A tryptophan on a loop, flanked by cysteines, is the most distinctive residue of this site on the target, a PadR N-terminal domain-containing transcription regulator. The helices beside it present nonpolar side chains and a pair of lysines. Every structure and every effect on binding described here is a computer prediction, and none is a measurement.

The target's sequence is: MPTQTIADMTEPQYWEMLVKKSVSRYLLLDMLARRPMYGYEVAKEIETCCEGWCKPTPGMIYPTIKDMVADRYIECTEDTIGGRVRKICHLTDRGREALLAAAEVWGSVLPYLTESVRDVTGGTISESSD

The starting minibinder, 67 residues long, is: SMSPEERIEYLKAMYRGAMRQFQRAARELEEARRNGGSPEERRRIMRRMMALLFYMDLLSDELQRLQ

Predicted complex (target, then binder):
Amino acid sequence: MPTQTIADMTEPQYWEMLVKKSVSRYLLLDMLARRPMYGYEVAKEIETCCEGWCKPTPGMIYPTIKDMVADRYIECTEDTIGGRVRKICHLTDRGREALLAAAEVWGSVLPYLTESVRDVTGGTISESSD
Amino acid sequence: SMSPEERIEYLKAMYRGAMRQFQRAARELEEARRNGGSPEERRRIMRRMMALLFYMDLLSDELQRLQ
């Protein structure tokens, strides 16, 4: 039997796992704040930003959208084009408030974390001597 | 067609690859900051890093649903 994943704080993967959820939620809210999008457009935006390395499918994205629709951050309406049903999604007022709240939290902690990281890695001491 | 076990191993491999790409981009960003890279170039690298984290989250969510 494969060993279950154990939380090991010495592994960078532990910290990357904690960060990625916040980033994905923020990025999705940010994309939809700019304009309504179909799932394939969200997938294409991710592909463009990672310069083609990652190619998510709409099917990978829709479960996250469904959760955010259930919590009323996102609203999707059905559209039928050429006999196919597609969902176009947009940010609700509640979703825009969530985006602002996330940005405010990150804005309040990032300056402190930047200083702390520099202290831990030793970069601040070298820079401050100038 | 891919068995569930094969799909799980495929997703894990893609996650590890995305993580390596993220780490490379992080080094590239640090080098750009040290060497005076343009603000536009730094923003491009940062967007790529954000997209990689997003993709890793999608991969881990799918893995969780299969397990």

The binder meets the target with two helices, mainly the second. Each mutant alters the binder and is compared with the current lead, which at first is the starting design.

Is binding predicted to survive p.Ala18Leu and p.Ser60Ala intact? No, it weakens greatly. The binder's Ala18, on the first helix, rests against the target's Trp53, while its Ser60, on the second, only grazes the target's Lys20. Leucine may be too bulky beside the tryptophan, but the mutant has no reliable bound structure, and either change could be responsible.

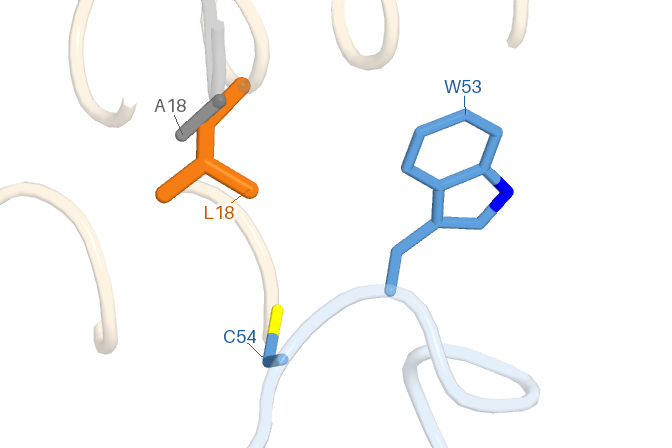
The p.Ala18Leu change near the target's Trp53 and Cys54, with the old side chain gray, the new one orange and target residues blue. These views use one predicted model apiece and draw its polar contacts as dashes; a bond that most other predictions lack is treated as absent in the text.

If p.Arg47Ile and p.Tyr55His were the only differences from the current lead, would predicted binding remain the same? No, it would fall sharply. The binder's Tyr55, on the second helix, lies against the target's Trp53, Cys54, Pro56 and Met60. The smaller, more polar histidine keeps only Cys54 and Pro56, and the binder's Met14 and Ala18 also lose Trp53. Ile47 settles against the target's Cys49, apparently too little to compensate.

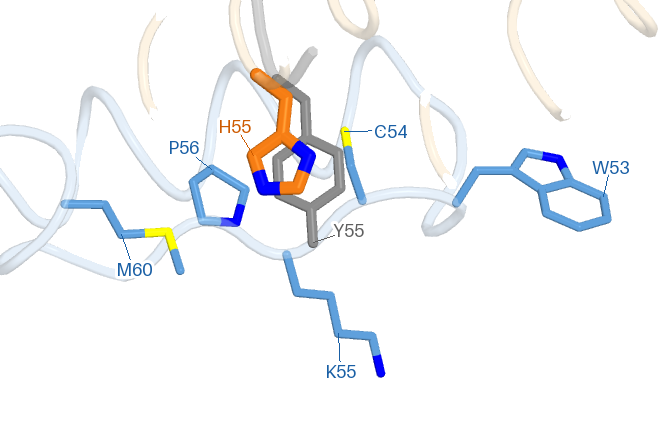
The p.Tyr55His change beside the target's Trp53, Cys54, Pro56 and Met60.

Are p.Phe54Glu and p.Asp61Glu expected to make this binder stickier? No, far less sticky, with no dependable docking arrangement. The binder's Phe54 occupies a mostly nonpolar pocket formed by the target's Ser24, Leu27, Leu28, Met31 and Ile46, where burying a carboxylate is probably costly. Lengthening the binder's Asp61 keeps its charge, though it could disturb the salt bridge to the target's Lys21.

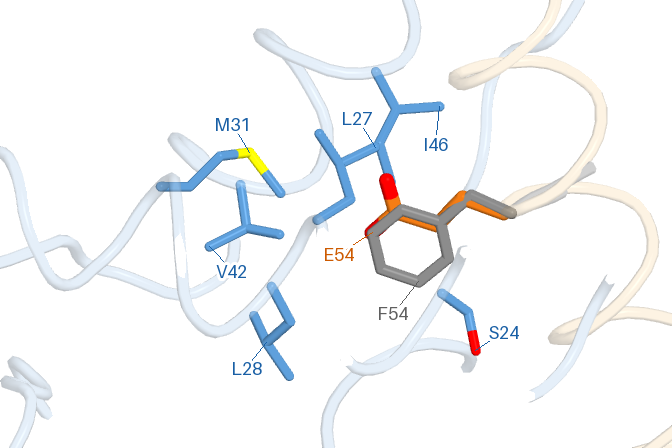
The p.Phe54Glu change, overlaid on the earlier design's pose, among the target's Ser24, Leu27, Leu28, Met31 and Ile46.

Do p.Tyr15Ile and p.Asp57Asn disrupt the modelled association? No, they promote it, and this mutant becomes the current lead. The binder's Asp57 forms a salt bridge with the target's Lys21 and a hydrogen bond with Ser24. Asn57 instead hydrogen-bonds to Lys20 while still touching Ser24, and Ile15 gives up the tyrosine's contact with Lys20. A neutral amide may be easier to bury here than a charge, though the two changes cannot be separated.

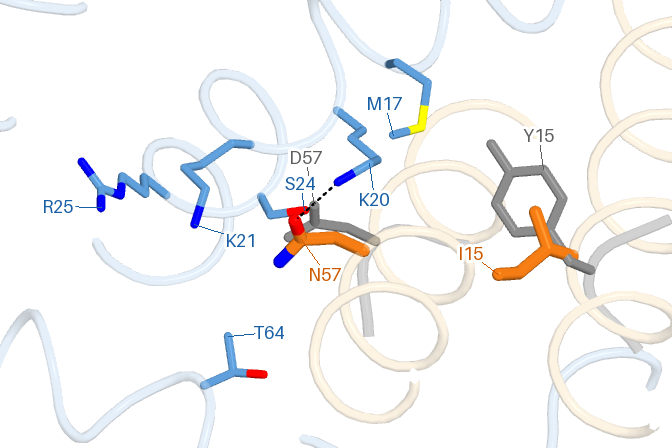
The p.Asp57Asn and p.Tyr15Ile changes around the target's Lys20, Lys21 and Ser24.

Does computed binding come through p.Arg47Asn and p.Phe54Tyr intact? No, it is much weaker. The binder's Asn47 stays against the target's Cys49 and adds a hydrogen bond to Arg34. Tyr54 touches the target's Leu27, Leu28, Met31 and Ile46 but leaves Ser24, and the binder's Leu52 loses the target's Cys54. The contacts alone do not explain so large a drop; one possibility is that the pocket accommodates a hydroxyl poorly.

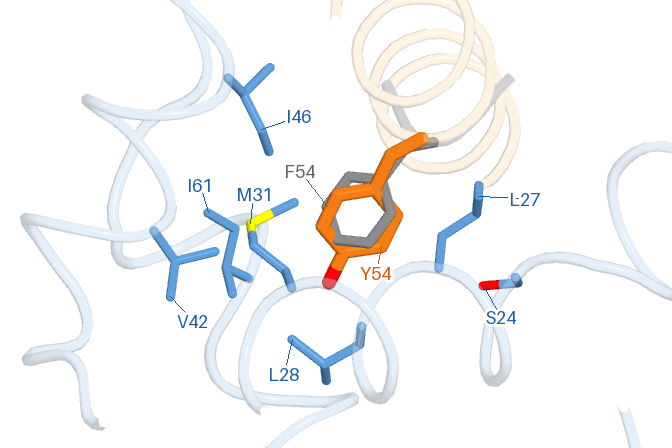
The p.Phe54Tyr change among the target's Ser24, Leu27, Leu28, Met31 and Ile46.

With p.Met19Tyr and p.Met56Ser as the only differences, would predicted binding stay level? No, it would increase, and both changes join the current lead. The binder's Met56, on the second helix, only brushes the target's Glu16 and Lys20, whereas Ser56 sits against Lys20 and hydrogen-bonds to it. On the first helix, Tyr19 keeps the contact with the target's Glu16 but drops Gln13. The new hydrogen bond is a plausible source of the gain.

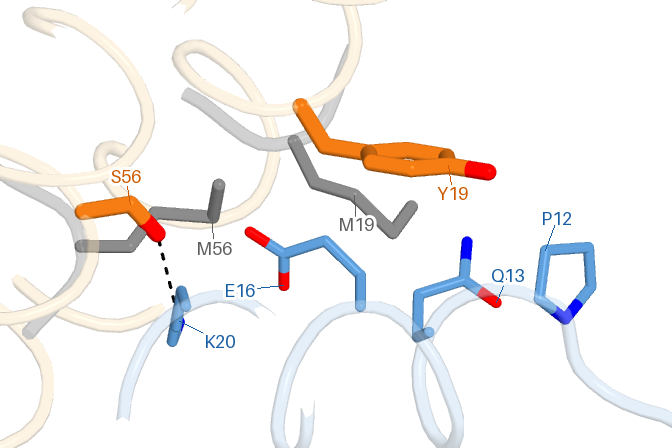
The p.Met19Tyr and p.Met56Ser changes near the target's Gln13, Glu16 and Lys20.

Do p.Ala51Gly and p.Leu52Met make for a stickier binder in the prediction? No, a less sticky one. The binder's Ala51 fits against the target's Ile46 and Cys49, which glycine hardly reaches. Met52 retains the target's Cys50 and Trp53 but loses the leucine's contact with Cys54. Looser packing probably contributes, and glycine also tends to destabilize a helix.

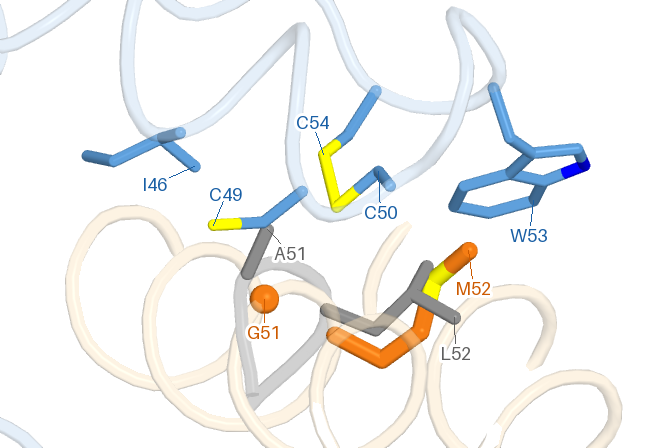
The p.Ala51Gly and p.Leu52Met changes beside the target's Ile46, Cys49, Cys50, Trp53 and Cys54.

Are p.Leu58Phe and p.Arg65Leu predicted to disrupt association? Yes, severely. The binder's Leu58 nestles against the target's Met60 and Ile61, and phenylalanine reaches further, to Ile46 and Pro56. Meanwhile Leu65 loses the arginine's contact with the target's Pro63, and the binder's Arg48, Leu52 and Leu59 lose the target's Glu51, Cys54 and Met60, respectively. The larger ring may wedge neighboring residues away from the surface.

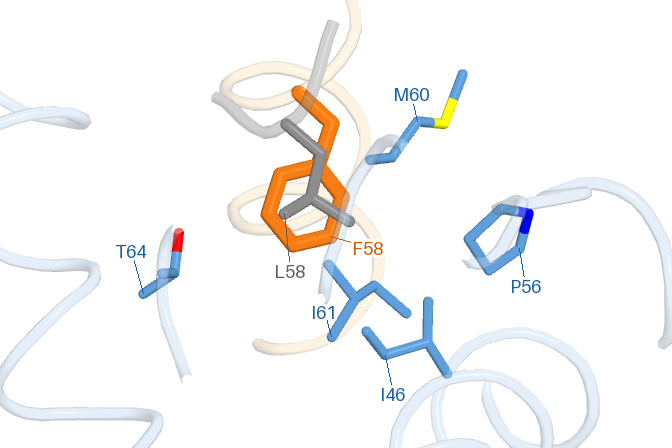
The p.Leu58Phe change among the target's Ile46, Pro56, Met60 and Ile61.

Does modelled binding withstand p.Ala51Arg and p.Leu53Val? No, it weakens drastically, and no convincing complex emerges. Arginine puts a long, charged side chain where the binder's Ala51 fits closely against the target's Ile46 and Cys49, so crowding is likely. Valine also shortens the binder's Leu53, which lies on the target's Lys20 and Val23, and is less suited to a helix.

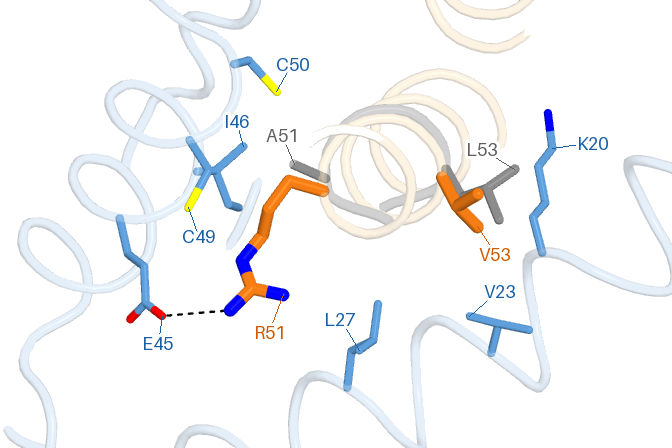
The p.Ala51Arg and p.Leu53Val changes near the target's Lys20, Val23, Ile46 and Cys49.

If only p.Phe54Arg and p.Asn57Asp set a mutant apart from the current lead, would computed binding be the same? No, it would drop steeply, leaving no trustworthy bound structure. Asp57 restores the starting residue beside the target's Lys20 and Ser24, where it is compatible with docking. Suspicion therefore falls mainly on the binder's Arg54, which, like glutamate earlier, brings a charge to the nonpolar pocket.

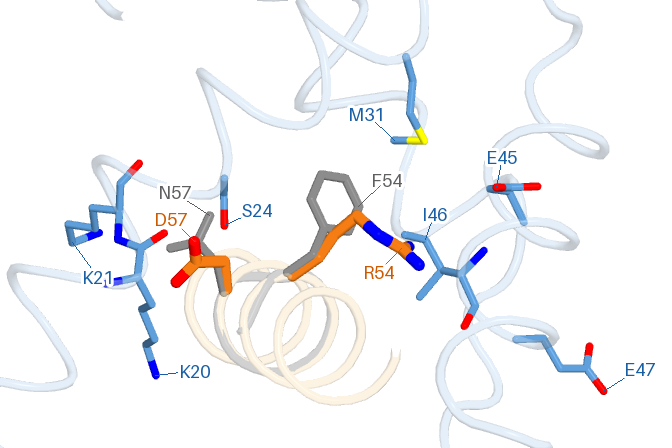
The p.Phe54Arg and p.Asn57Asp changes, overlaid on the earlier design's pose, near the target's Lys20, Ser24, Met31 and Ile46.

Should p.Met14Arg and p.Arg65Glu make the binder stickier, by prediction? No, it is about equally sticky, and the current lead stays. Like the methionine, the binder's Arg14 lies against the target's Trp53, and it adds a hydrogen bond to that residue's backbone. Glu65 loses the target's Pro63, while the binder's Asp61 gains a salt bridge to the target's Lys21. These positions may be tolerant, or the effects may cancel.

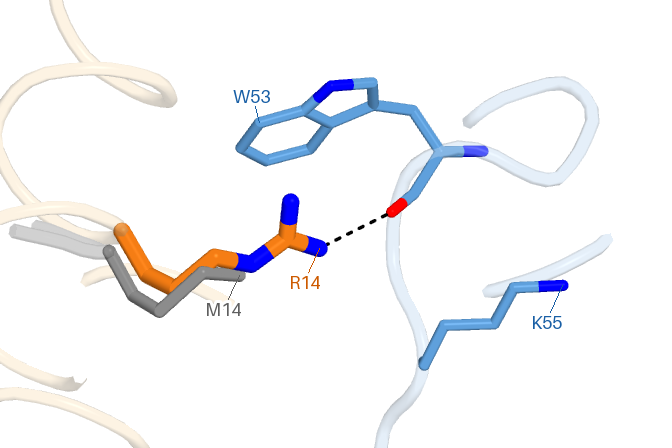
The p.Met14Arg change beside the target's Trp53 and Lys55.

Do p.Tyr19Ala and p.Tyr55Ser disrupt the computed association? Yes, badly. The binder's Tyr55 spans the target's loop from Trp53 to Pro56 and reaches Met60, but serine touches only Cys54. Ala19 also all but loses the target's Glu16. Together with the histidine mutant, this suggests that the loop needs a broad ring against it.

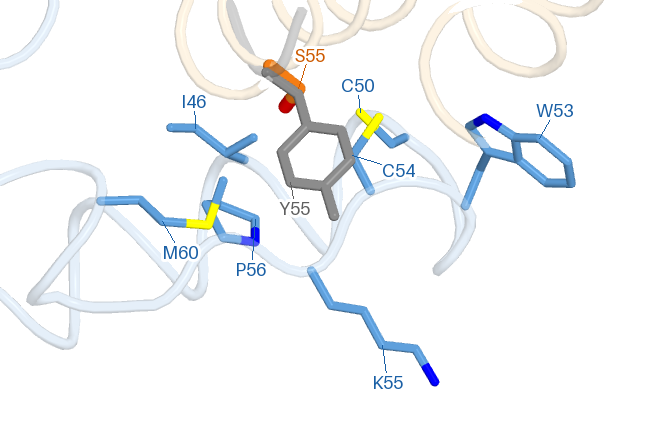
The p.Tyr55Ser change beside the target's Trp53, Cys54, Lys55, Pro56 and Met60.

Is binding expected to survive p.Tyr19Met and p.Phe54Ile intact? Yes, it is about the same, so neither change is carried forward. The binder's Met19 touches the target's Glu16 as the tyrosine does. Ile54 keeps the target's Ser24, Leu27 and Ile46 and trades Met31 for Leu28. The pocket seems to accept a nonpolar side chain without a ring.

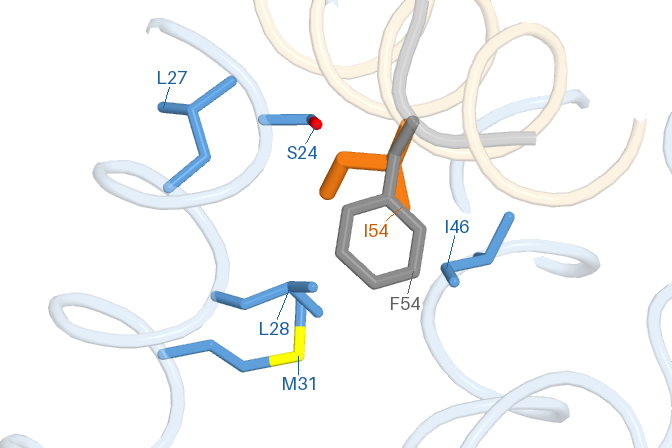
The p.Phe54Ile change among the target's Ser24, Leu27, Leu28, Met31 and Ile46.

Were p.Ile15Val and p.Ser56Met the only differences, would modelled binding hold steady? No, it would decrease. The binder's residue 15 scarcely meets the target in either form. Met56 touches the target's Glu16 but gives up the serine's hydrogen bond to Lys20, and the binder's Tyr55 loses the target's Met60. This mirrors the earlier gain with serine and strengthens the case for it, although both comparisons involve a second change.

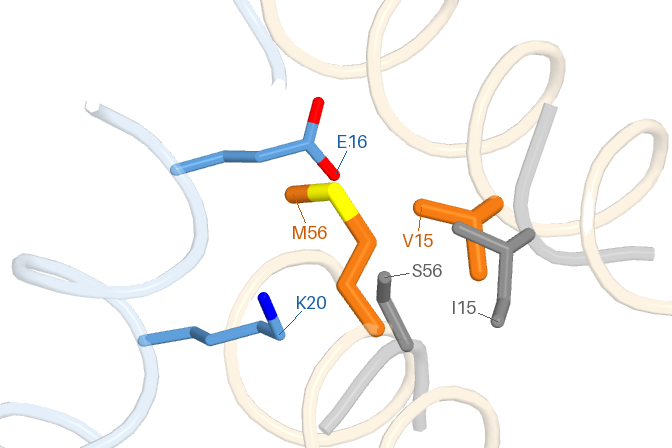
The p.Ser56Met and p.Ile15Val changes near the target's Glu16 and Lys20.

Do p.Arg27Lys and p.Phe54Leu make this binder stickier in the model? Yes, stickier, and the mutant becomes the current lead. The binder's residue 27, on the first helix, has no lasting contact with the target before or after. Leu54 keeps the target's Ser24, Leu27 and Ile46 and exchanges Met31 for Leu28, while the binder's Ala51 gains the target's Cys50. Leucine is the likelier contributor. Isoleucine makes the same contacts without a gain, so the difference may lie in leucine's shape or stronger helix preference, or in the accompanying changes.

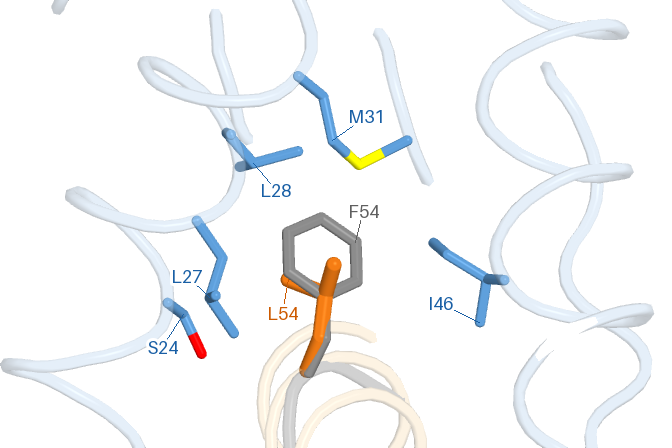
The p.Phe54Leu change among the target's Ser24, Leu27, Leu28, Met31 and Ile46.

Are p.Arg48Tyr and p.Tyr55Asp expected to disrupt association? Yes, profoundly, and the mutant finds no credible docked position. Aspartate replaces the binder's Tyr55, which covers the target's loop and Met60 and hydrogen-bonds to the backbone of Lys55. Tyr48 removes a positive charge lying against the target's Cys50 and Glu51. Both may hurt, but the result matches the other replacements of Tyr55.

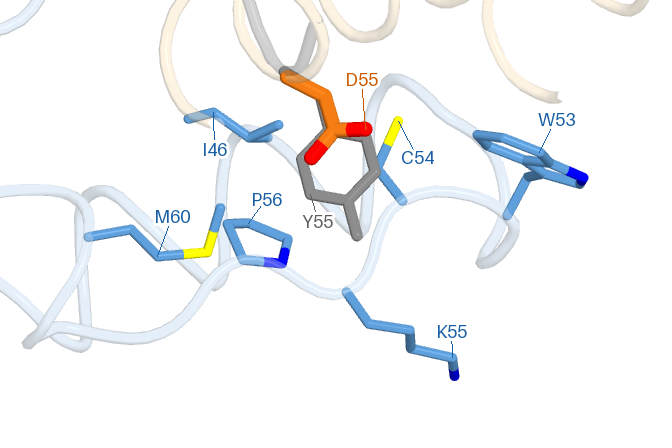
The p.Tyr55Asp change beside the target's Trp53, Cys54, Lys55, Pro56 and Met60.

The best design overall carries p.Tyr15Ile, p.Met19Tyr, p.Arg27Lys, p.Phe54Leu, p.Met56Ser and p.Asp57Asn. It is predicted to bind far better than the starting design, and its interface is modelled with confidence.

Its sequence is: SMSPEERIEYLKAMIRGAYRQFQRAAKELEEARRNGGSPEERRRIMRRMMALLLYSNLLSDELQRLQ

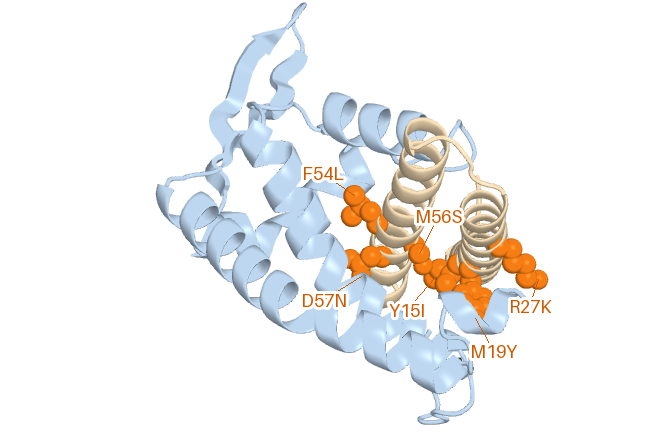
The whole final complex, with the target pale blue, the binder pale orange and side chains that differ from the start as orange spheres.

Since the changes come in pairs, preferences at single positions remain inferences. The predictions favor a nonpolar core on the binder's second helix: leucine at 54 for the pocket lined by the target's Leu27, Leu28 and Ile46, and tyrosine at 55 across the Trp53 loop and Met60. Around these, they favor keeping the binder's Ala51, Leu52 and Leu58, with Ala18 from the first helix against the target's Trp53.

Beside the target's Lys20, they favor small, neutral polar residues, namely the binder's Ser56 and Asn57. The binder's Arg44 and Asp61 supply salt bridges to the target's Glu51 and Lys21, while binder positions 14 and 65 appear more forgiving. The predictions argue against a charge or hydroxyl at 54, smaller polar residues at 55, glycine or arginine at 51, and extra bulk at 18 or 58.